The target was UPF0102 protein KDB20_11150 from a Microthrixaceae bacterium.

Target sequence: MSTQRSTIGRDGETVAANWYLRAGYEIEARNWHCREGELDIVAHRIDERGVACVVVCEVKTRSSARFGSAAEAVTRSKQYKIRAATVRYLAQRDGGPCSIRFDVAVVDRSPHGYGVRVIEGAF

Starting nanobody, numbered sequentially along the chain: QVKLEESGGGLVQAGGSLRLSCAASERLSSSAAMAWFRQAPGAEREFVAVIRLSDGSTYYADSVKGRFTISRDNAKVTVYLQMNNLKREDTAVYFCAVRLKRFRSNHEGLFAYWGQGTQVTVSS

Predicted complex (target, then binder):
């Protein structure tokens, strides 16, 4: 992973990660990759039954509002890569049974700072 | 949110020693591990050493094995990196990082929290 990644992209991922922290999750991985694909944020929490809920969140950061709601979608090709990478991630994770959820965080940069909207279970 | 503060970096002659410290802002669960990574100018960040907080087991990159020792205090809040027989190739910014879950790899993406780094410079 290059340390020269865009400040805007890094700030957007941090905003999304903070959203999960405020929602009661722990962040367990960021920018993890393997041959099959990349995972932007992996978070988890324990549900009421004591079962881990693991969330894989794709972060879409925009520095301007150039596209409508279509820019929030994750393509079927990208969904496949995220699911394949998640299989690899879970194979090396020591943690017993867990449910898996795939989210999208849409992060918009404005003069007032960053806004975030999380679409839980987006795919 | 875990905050990490590194200290102990500096200038040292080749063949010398330094001890780095990393303090976590809060106690970490036994499932966590603390690690050191380093980044030389113009290079990618690379793994150096890791210690698991549950049992104190350690793992080292081949380039530092036998020269560096990672250890922890009994409170599991502070981790140390003892660096002996330093070489010019060890010059880098050293980062402390925390992994909250057990994993079989040390890919940097598995570490959710990072310090700001401390400079180590090895001169001839």
């Amino acid at each position: 992973m290059s340390t020269q990644r865009s400040t805007i992209g890094r700030d957007g991922e941090t905003v999304a990660a903070n959203w999960y922290l405020r929602a009661g999750y722990e962040i367990e991985a960021r920018n993890w990759h393997c041959r099959e694909g990349e995972l932007d944020i992996v978070a988890h929490r324990i549900d009421e039954r004591g079962v881990a809920c693991v969330v894989v969140c794709e972060v879409k950061t925009r520095s301007s509002a150039r596209f409508g709601s279509a820019a929030e979608a994750v393509t079927r090709s990208k969904q496949y890569k995220i699911r394949a990478a998640t299989v690899r991630y879970l194979a090396q994770r020591d943690g017993g049974p867990c449910s898996i959820r795939f989210d999208v965080a849409v992060v918009d940069r404005s003069p007032h700072g960053y806004g975030v909207r999380v679409i839980e279970g987006a795919f | 949110q875990v905050k990490l503060e590194e200290s102990g970096g500096g200038l040292v002659q080749a063949g010398g020693s330094l001890r780095l410290s990393c303090a976590a802002s809060e106690r970490l669960s036994s499932s966590a591990a603390m690690a050191w990574f380093r980044q030389a100018p113009g290079a990618e960040r690379e793994f150096v050493a890791v210690i698991r907080l549950s049992d104190g087991s350690t793992y080292y990159a081949d380039s530092v094995k036998g020269r560096f020792t990672i250890s922890r205090d009994n409170a599991k809040v502070t981790v140390y990196l003892q660096m002996n027989n330093l070489k010019r190739e060890d010059t880098a910014v050293y980062f402390c990082a925390v992994r909250l879950k057990r994993f079989r790899s040390n890919h940097e993406g598995l570490f959710a929290y990072w310090g700001q780094g401390t400079q180590v410079t090895v001169s001839s």

All structures and effects on binding were computed rather than measured.

Introduced into the starting binder, K101V was a predicted improvement for binding. In the binder's CDR3 loop, K101 had rested against target E28 and H44 and hydrogen-bonded to H44, but its positive charge lay close to target R93. Valine gave up H44, kept E28 and settled against R93. Relief of charge repulsion probably outweighed the lost hydrogen bond. This variant became the running best.

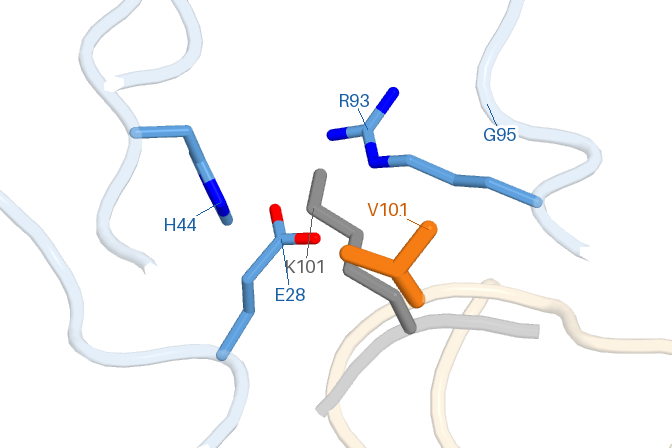
K101V beside target E28, H44 and R93, with the old side chain in gray, the new one in orange and target residues in blue. Dashes in these pictures mark polar contacts in a single prediction; only those that persist from model to model count as bonds in the text.

The binder bearing L110N was predicted to stick to the target far worse than the running best. L110, also in CDR3, had leaned on the rings of target W32 and Y89. With asparagine there, the binder could not be placed reliably. A small polar amide is probably a poor partner for this aromatic surface, and leucine stayed.

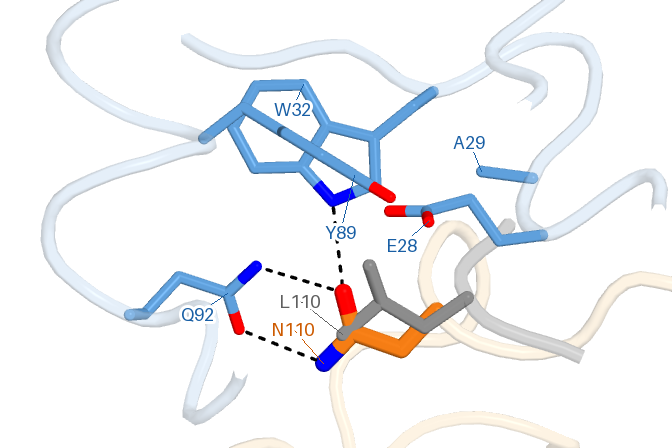
L110N with target W32, Y89 and Q92.

The computed verdict on R104Y+L110V+Y113G was reduced binding. Tyrosine at 104 kept the backbone hydrogen bond with target Q92 and added a bond to D94, but lost arginine's bond to the A91 backbone. The shorter V110 only grazed target W32 and Y89, and G113 gave up a faint contact with target L21 and I27. Looser packing at 110 was a plausible cause, though the swaps were not separated. None was kept.

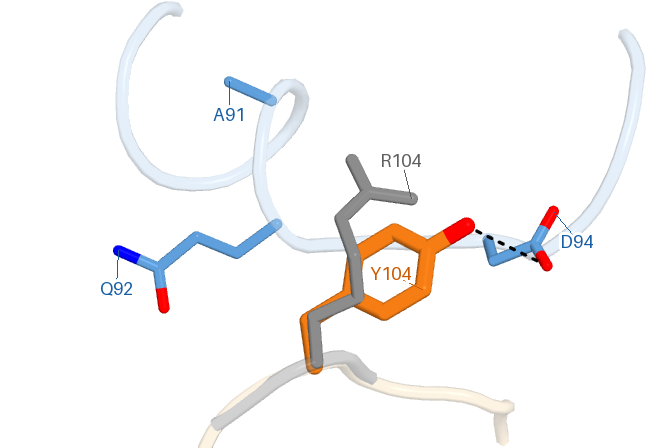
R104Y with target A91, Q92 and D94.

Introduced together, V101H+A112R+Y113I were a large setback for predicted binding. V101 had lain against target E28 and R93, A112 against I27 and E28, and Y113 only lightly near L21 and I27. No dependable bound structure emerged. Larger side chains at 101 and 112 may have crowded the area around target E28, but no single swap could be blamed, and all were dropped.

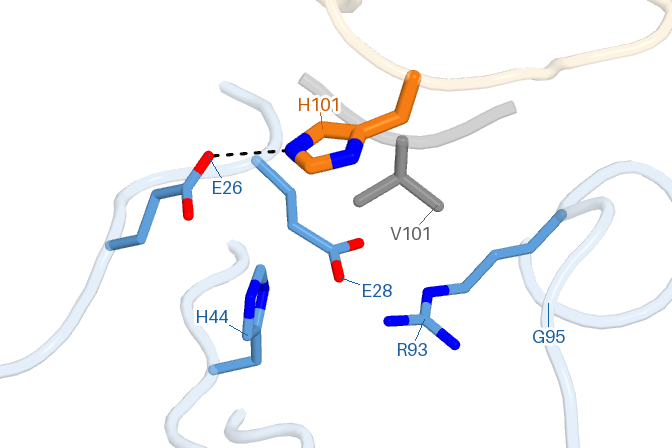
V101H with target E26, E28, H44 and R93.

The binder bearing F103Y was expected to hold the target far more weakly than the running best. The CDR3 residue F103 had nestled among target Y89, Q92 and R93, and adding one hydroxyl left the binding geometry uncertain. That hydroxyl may have lacked either room or a hydrogen-bond partner. The swap was discarded.

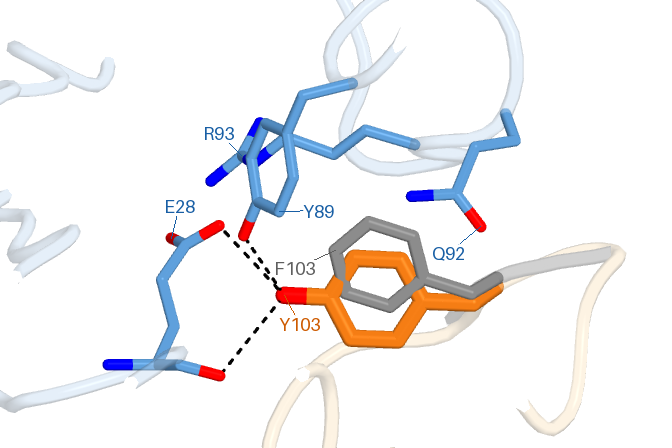
F103Y with target Y89, Q92 and R93.

For A112S, the verdict was reduced binding in the prediction. Alanine had fitted against target I27 and E28, on a strand, whereas serine made a hydrogen bond to the I27 backbone instead. The new bond apparently did not repay the lost packing and the cost of taking a hydroxyl out of water. The running best was unchanged.

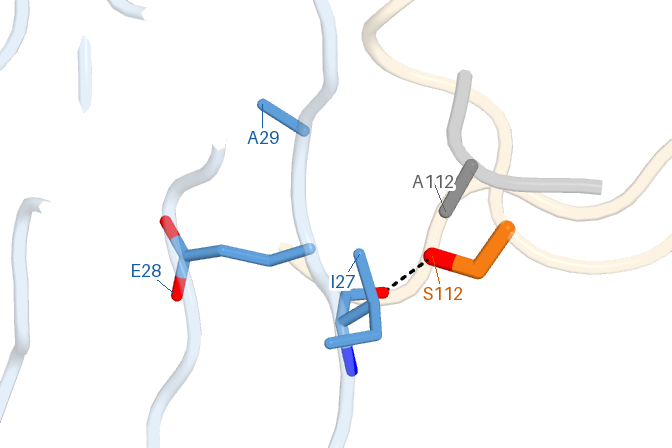
A112S with target I27, E28 and A29.

In the next step, L100T+R104N dealt predicted binding a large setback. Binder L100 had covered target E26, while R104 had hydrogen-bonded to the backbone of target A91 and Q92 at the end of a helix. The variant had no trustworthy placement. Both new side chains were shorter and may have fallen out of reach of their partners, but their separate effects were unknown. Neither was retained.

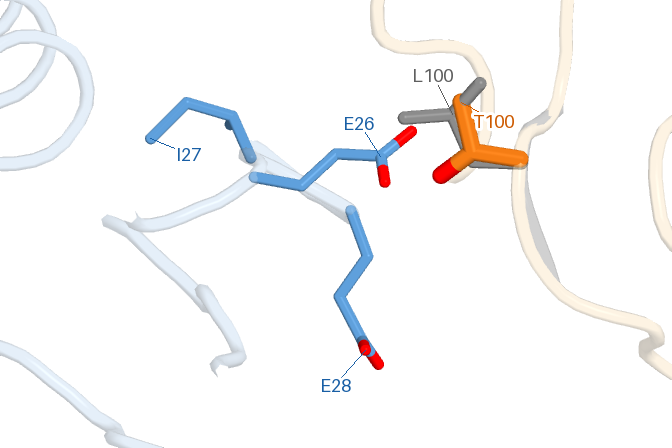
L100T with target E26, I27 and E28.

The binder bearing V101D was modelled as binding far worse than the running best. Valine had sat between target E28 and R93, and aspartate yielded no convincing complex. Although a carboxylate might pair with R93, it would also face the acidic E28. Together with the lysine result, this suggested that a site flanked by both charges suits a compact nonpolar residue. Valine remained.

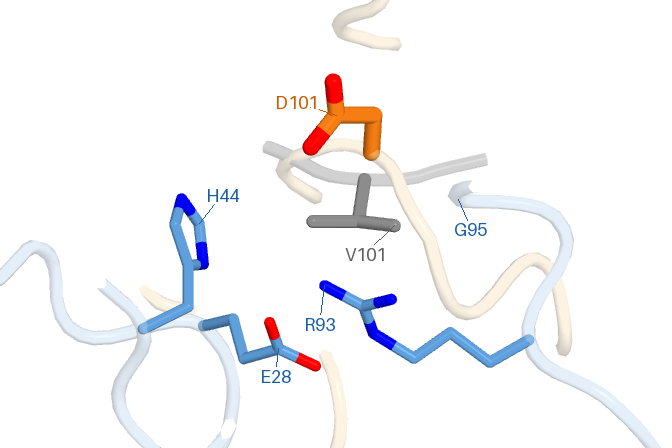
V101D laid onto the earlier design's pose, with target E28, H44 and R93.

The predicted verdict on S105D+L110N+Y113P was sharply reduced binding. The swaps altered S105, which had hydrogen-bonded to target Q92, along with L110 on target W32 and Y89 and the lightly engaged Y113. The new contacts could not be established. Because L110N had already been very damaging alone, this step said little about the other two swaps, and the set was rejected.

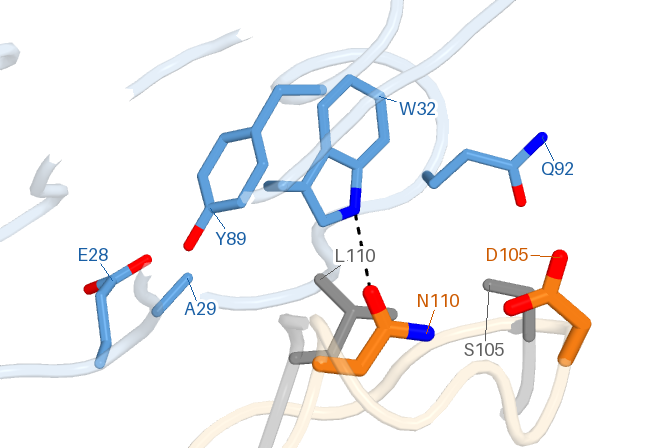
L110N and S105D with target W32, Y89 and Q92.

Introduced into this binder, F103M was a roughly neutral change for predicted binding. Methionine met the same target residues as phenylalanine, Y89, Q92 and R93, although a hydrogen bond between binder H107 and target H33 disappeared. An aromatic ring therefore seemed dispensable at 103, where a flexible nonpolar chain served about as well. The running best stayed as it was.

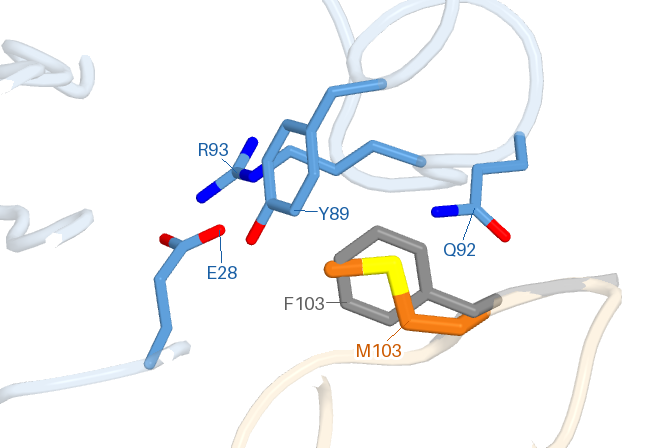
F103M with target Y89, Q92 and R93.

The binder bearing F103A+A112P+Y113R was predicted to stick to the target far better than the running best. A103 only brushed target Q92 and D94, P112 preserved the contacts with target I27 and E28, and R113 found no lasting partner. The gains appeared elsewhere: binder R104 now lay against target D94 and formed a salt bridge with it, and binder L110 reached target Q92. Removing the bulky ring may have let its neighbours settle, and proline may have stiffened the loop, but the credit could not be divided. All three swaps were carried forward.

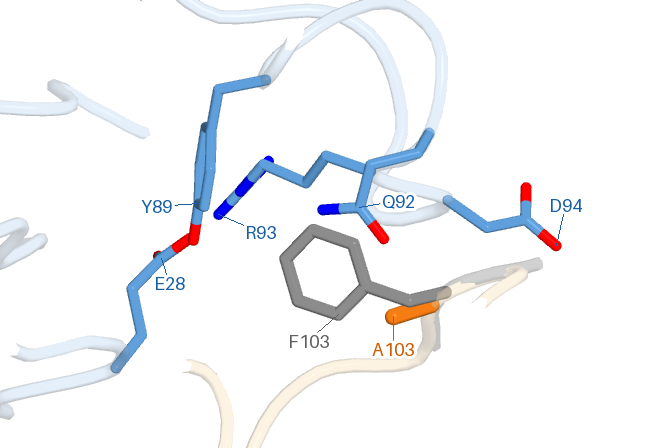
F103A with target Y89, Q92, R93 and D94.

The verdict on L110N in this new background was a steep fall in predicted binding. Leucine had been in contact with target W32, Y89 and Q92, and asparagine again left the binder without a well-defined position. The need for a hydrophobic residue here appeared to have survived the changes around it, so the swap was dropped.

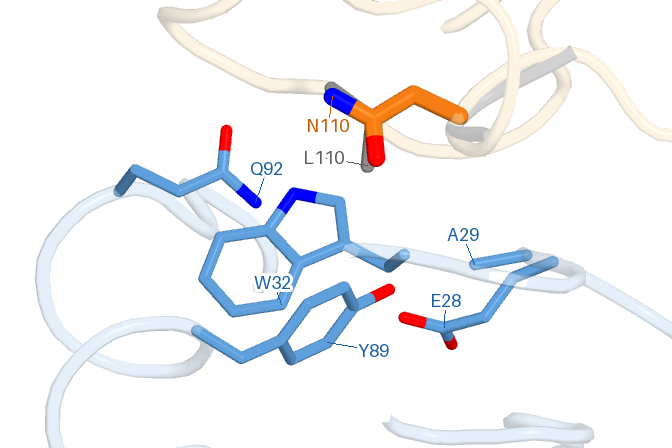
L110N laid onto the earlier design's pose, with target W32, Y89 and Q92.

Introduced into the running best, S105T improved predicted binding. Serine and threonine both hydrogen-bonded to target Q92 from this CDR3 position, so the contacts did not explain the gain. The threonine variant became the running best.

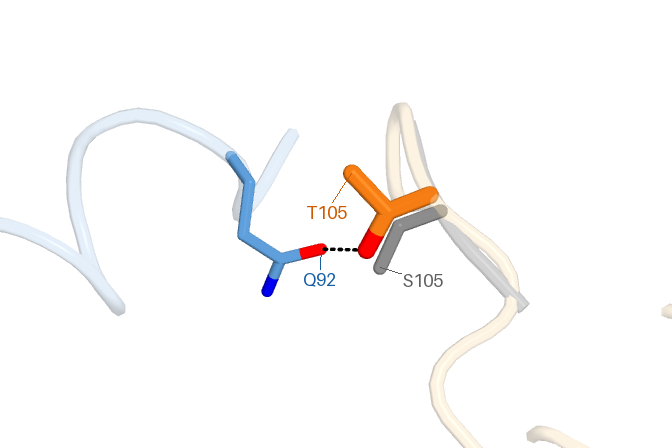
S105T with target Q92.

The binder bearing L110R was expected to bind far worse than the running best. Leucine's fit against target W32, Y89 and Q92 gave way to a complex too uncertain to interpret. Arginine would bring a long, charged side chain into a largely aromatic site near target R93, which probably accounted for the loss. It was not kept.

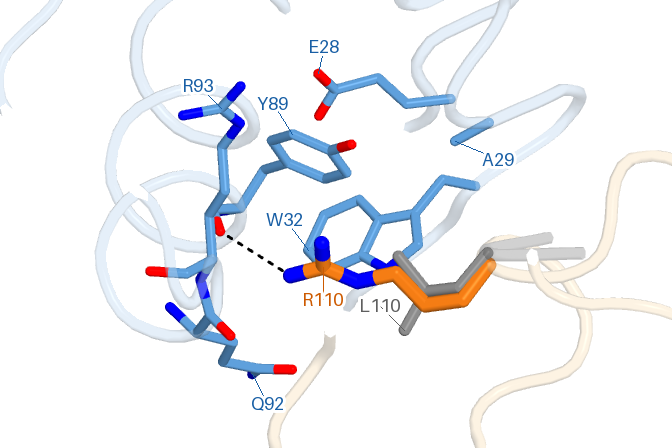
L110R with target W32, Y89, Q92 and R93.

The computed verdict on T105S+L110F was improved binding. The restored serine still hydrogen-bonded to target Q92. Phenylalanine kept leucine's contacts with target W32, Y89 and Q92 and extended to R93, although binder H107 lost a hydrogen bond to target H33. Since T105S merely undid a favorable swap, the gain most likely came from F110, whose larger ring could fill the aromatic site more fully. Both swaps were carried forward.

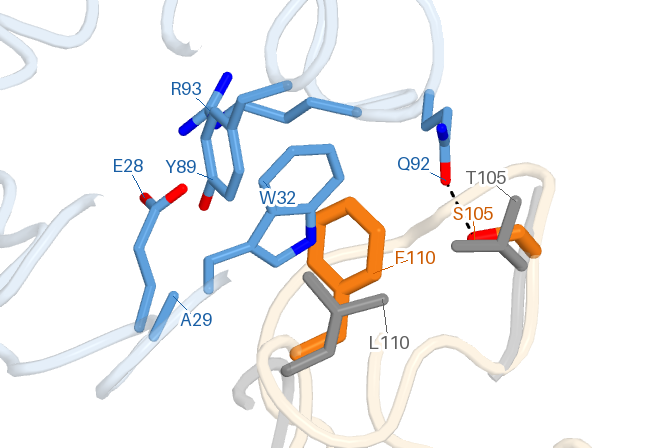
L110F and T105S with target W32, Y89, Q92 and R93.

Introduced into this binder, G109D was a large predicted setback. The CDR3 glycine had made a backbone-to-backbone hydrogen bond with R30 on a target strand. Aspartate instead touched target W32 and hydrogen-bonded to H33. Meanwhile, binder H107 lost its packing against W32 and its bond to the H33 backbone, and binder R104 no longer rested on target Q92. A side chain at 109 seemed to prevent the close backbone approach and displace its neighbours. Glycine stayed.

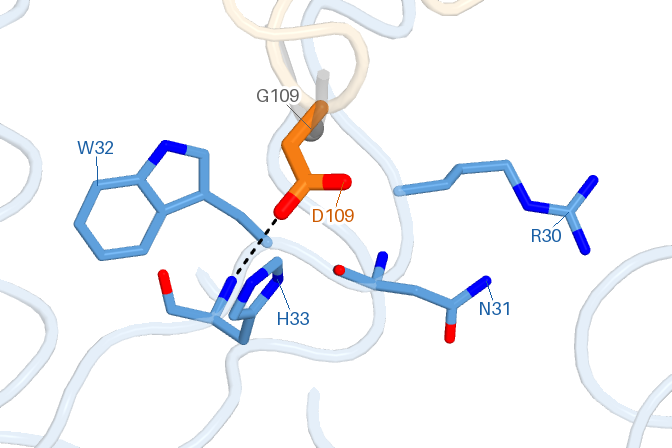
G109D with target R30, W32 and H33.

The binder bearing F110Y was predicted to stick less well than the running best. Tyrosine retained target W32, Y89 and Q92 and hydrogen-bonded to the Y89 backbone, but lost contact with R93. Binder R104 lost its packing against Q92 and its bond to the R93 backbone, and binder S105 traded its hydrogen bond to Q92 for simple contact. Accommodating the hydroxyl apparently cost more nearby than its new bond returned, and phenylalanine was retained.

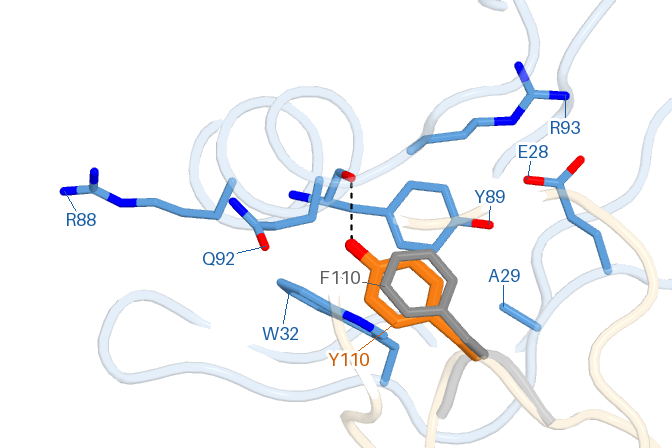
F110Y with target W32, Y89, Q92 and R93.

The best design overall carried K101V+F103A+L110F+A112P+Y113R. It was predicted to bind far better than the starting nanobody, and its interface was modelled with confidence.

Final sequence: QVKLEESGGGLVQAGGSLRLSCAASERLSSSAAMAWFRQAPGAEREFVAVIRLSDGSTYYADSVKGRFTISRDNAKVTVYLQMNNLKREDTAVYFCAVRLVRARSNHEGFFPRWGQGTQVTVSS

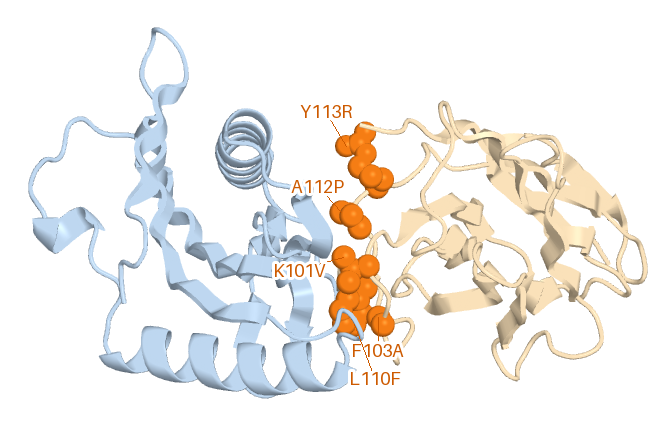
The final complex, with the target in pale blue, the binder in pale orange and side chains that differ from the start as orange spheres.

Overall, the predictions favored a CDR3 that bridged the target's strand residues from E26 to H33 and its helix end and loop from Y89 to D94. Binder position 110 called for a large hydrophobic side chain against target W32 and Y89, with phenylalanine ahead of leucine and tyrosine, and asparagine and arginine strongly disfavored. Position 101, between target E28 and R93, suited valine better than a residue of either charge. Glycine at 109 allowed backbone pairing with target R30. Binder R104 and a small hydroxyl residue at 105 held the region around target Q92, while binder H107 engaged target W32 and H33.

Alanine at 103, proline at 112 and arginine at 113 were favored as a set. The predictions argued against adding hydroxyls at 103, 110 or 112, and against gaining a hydrogen bond at the expense of existing packing or backbone pairing.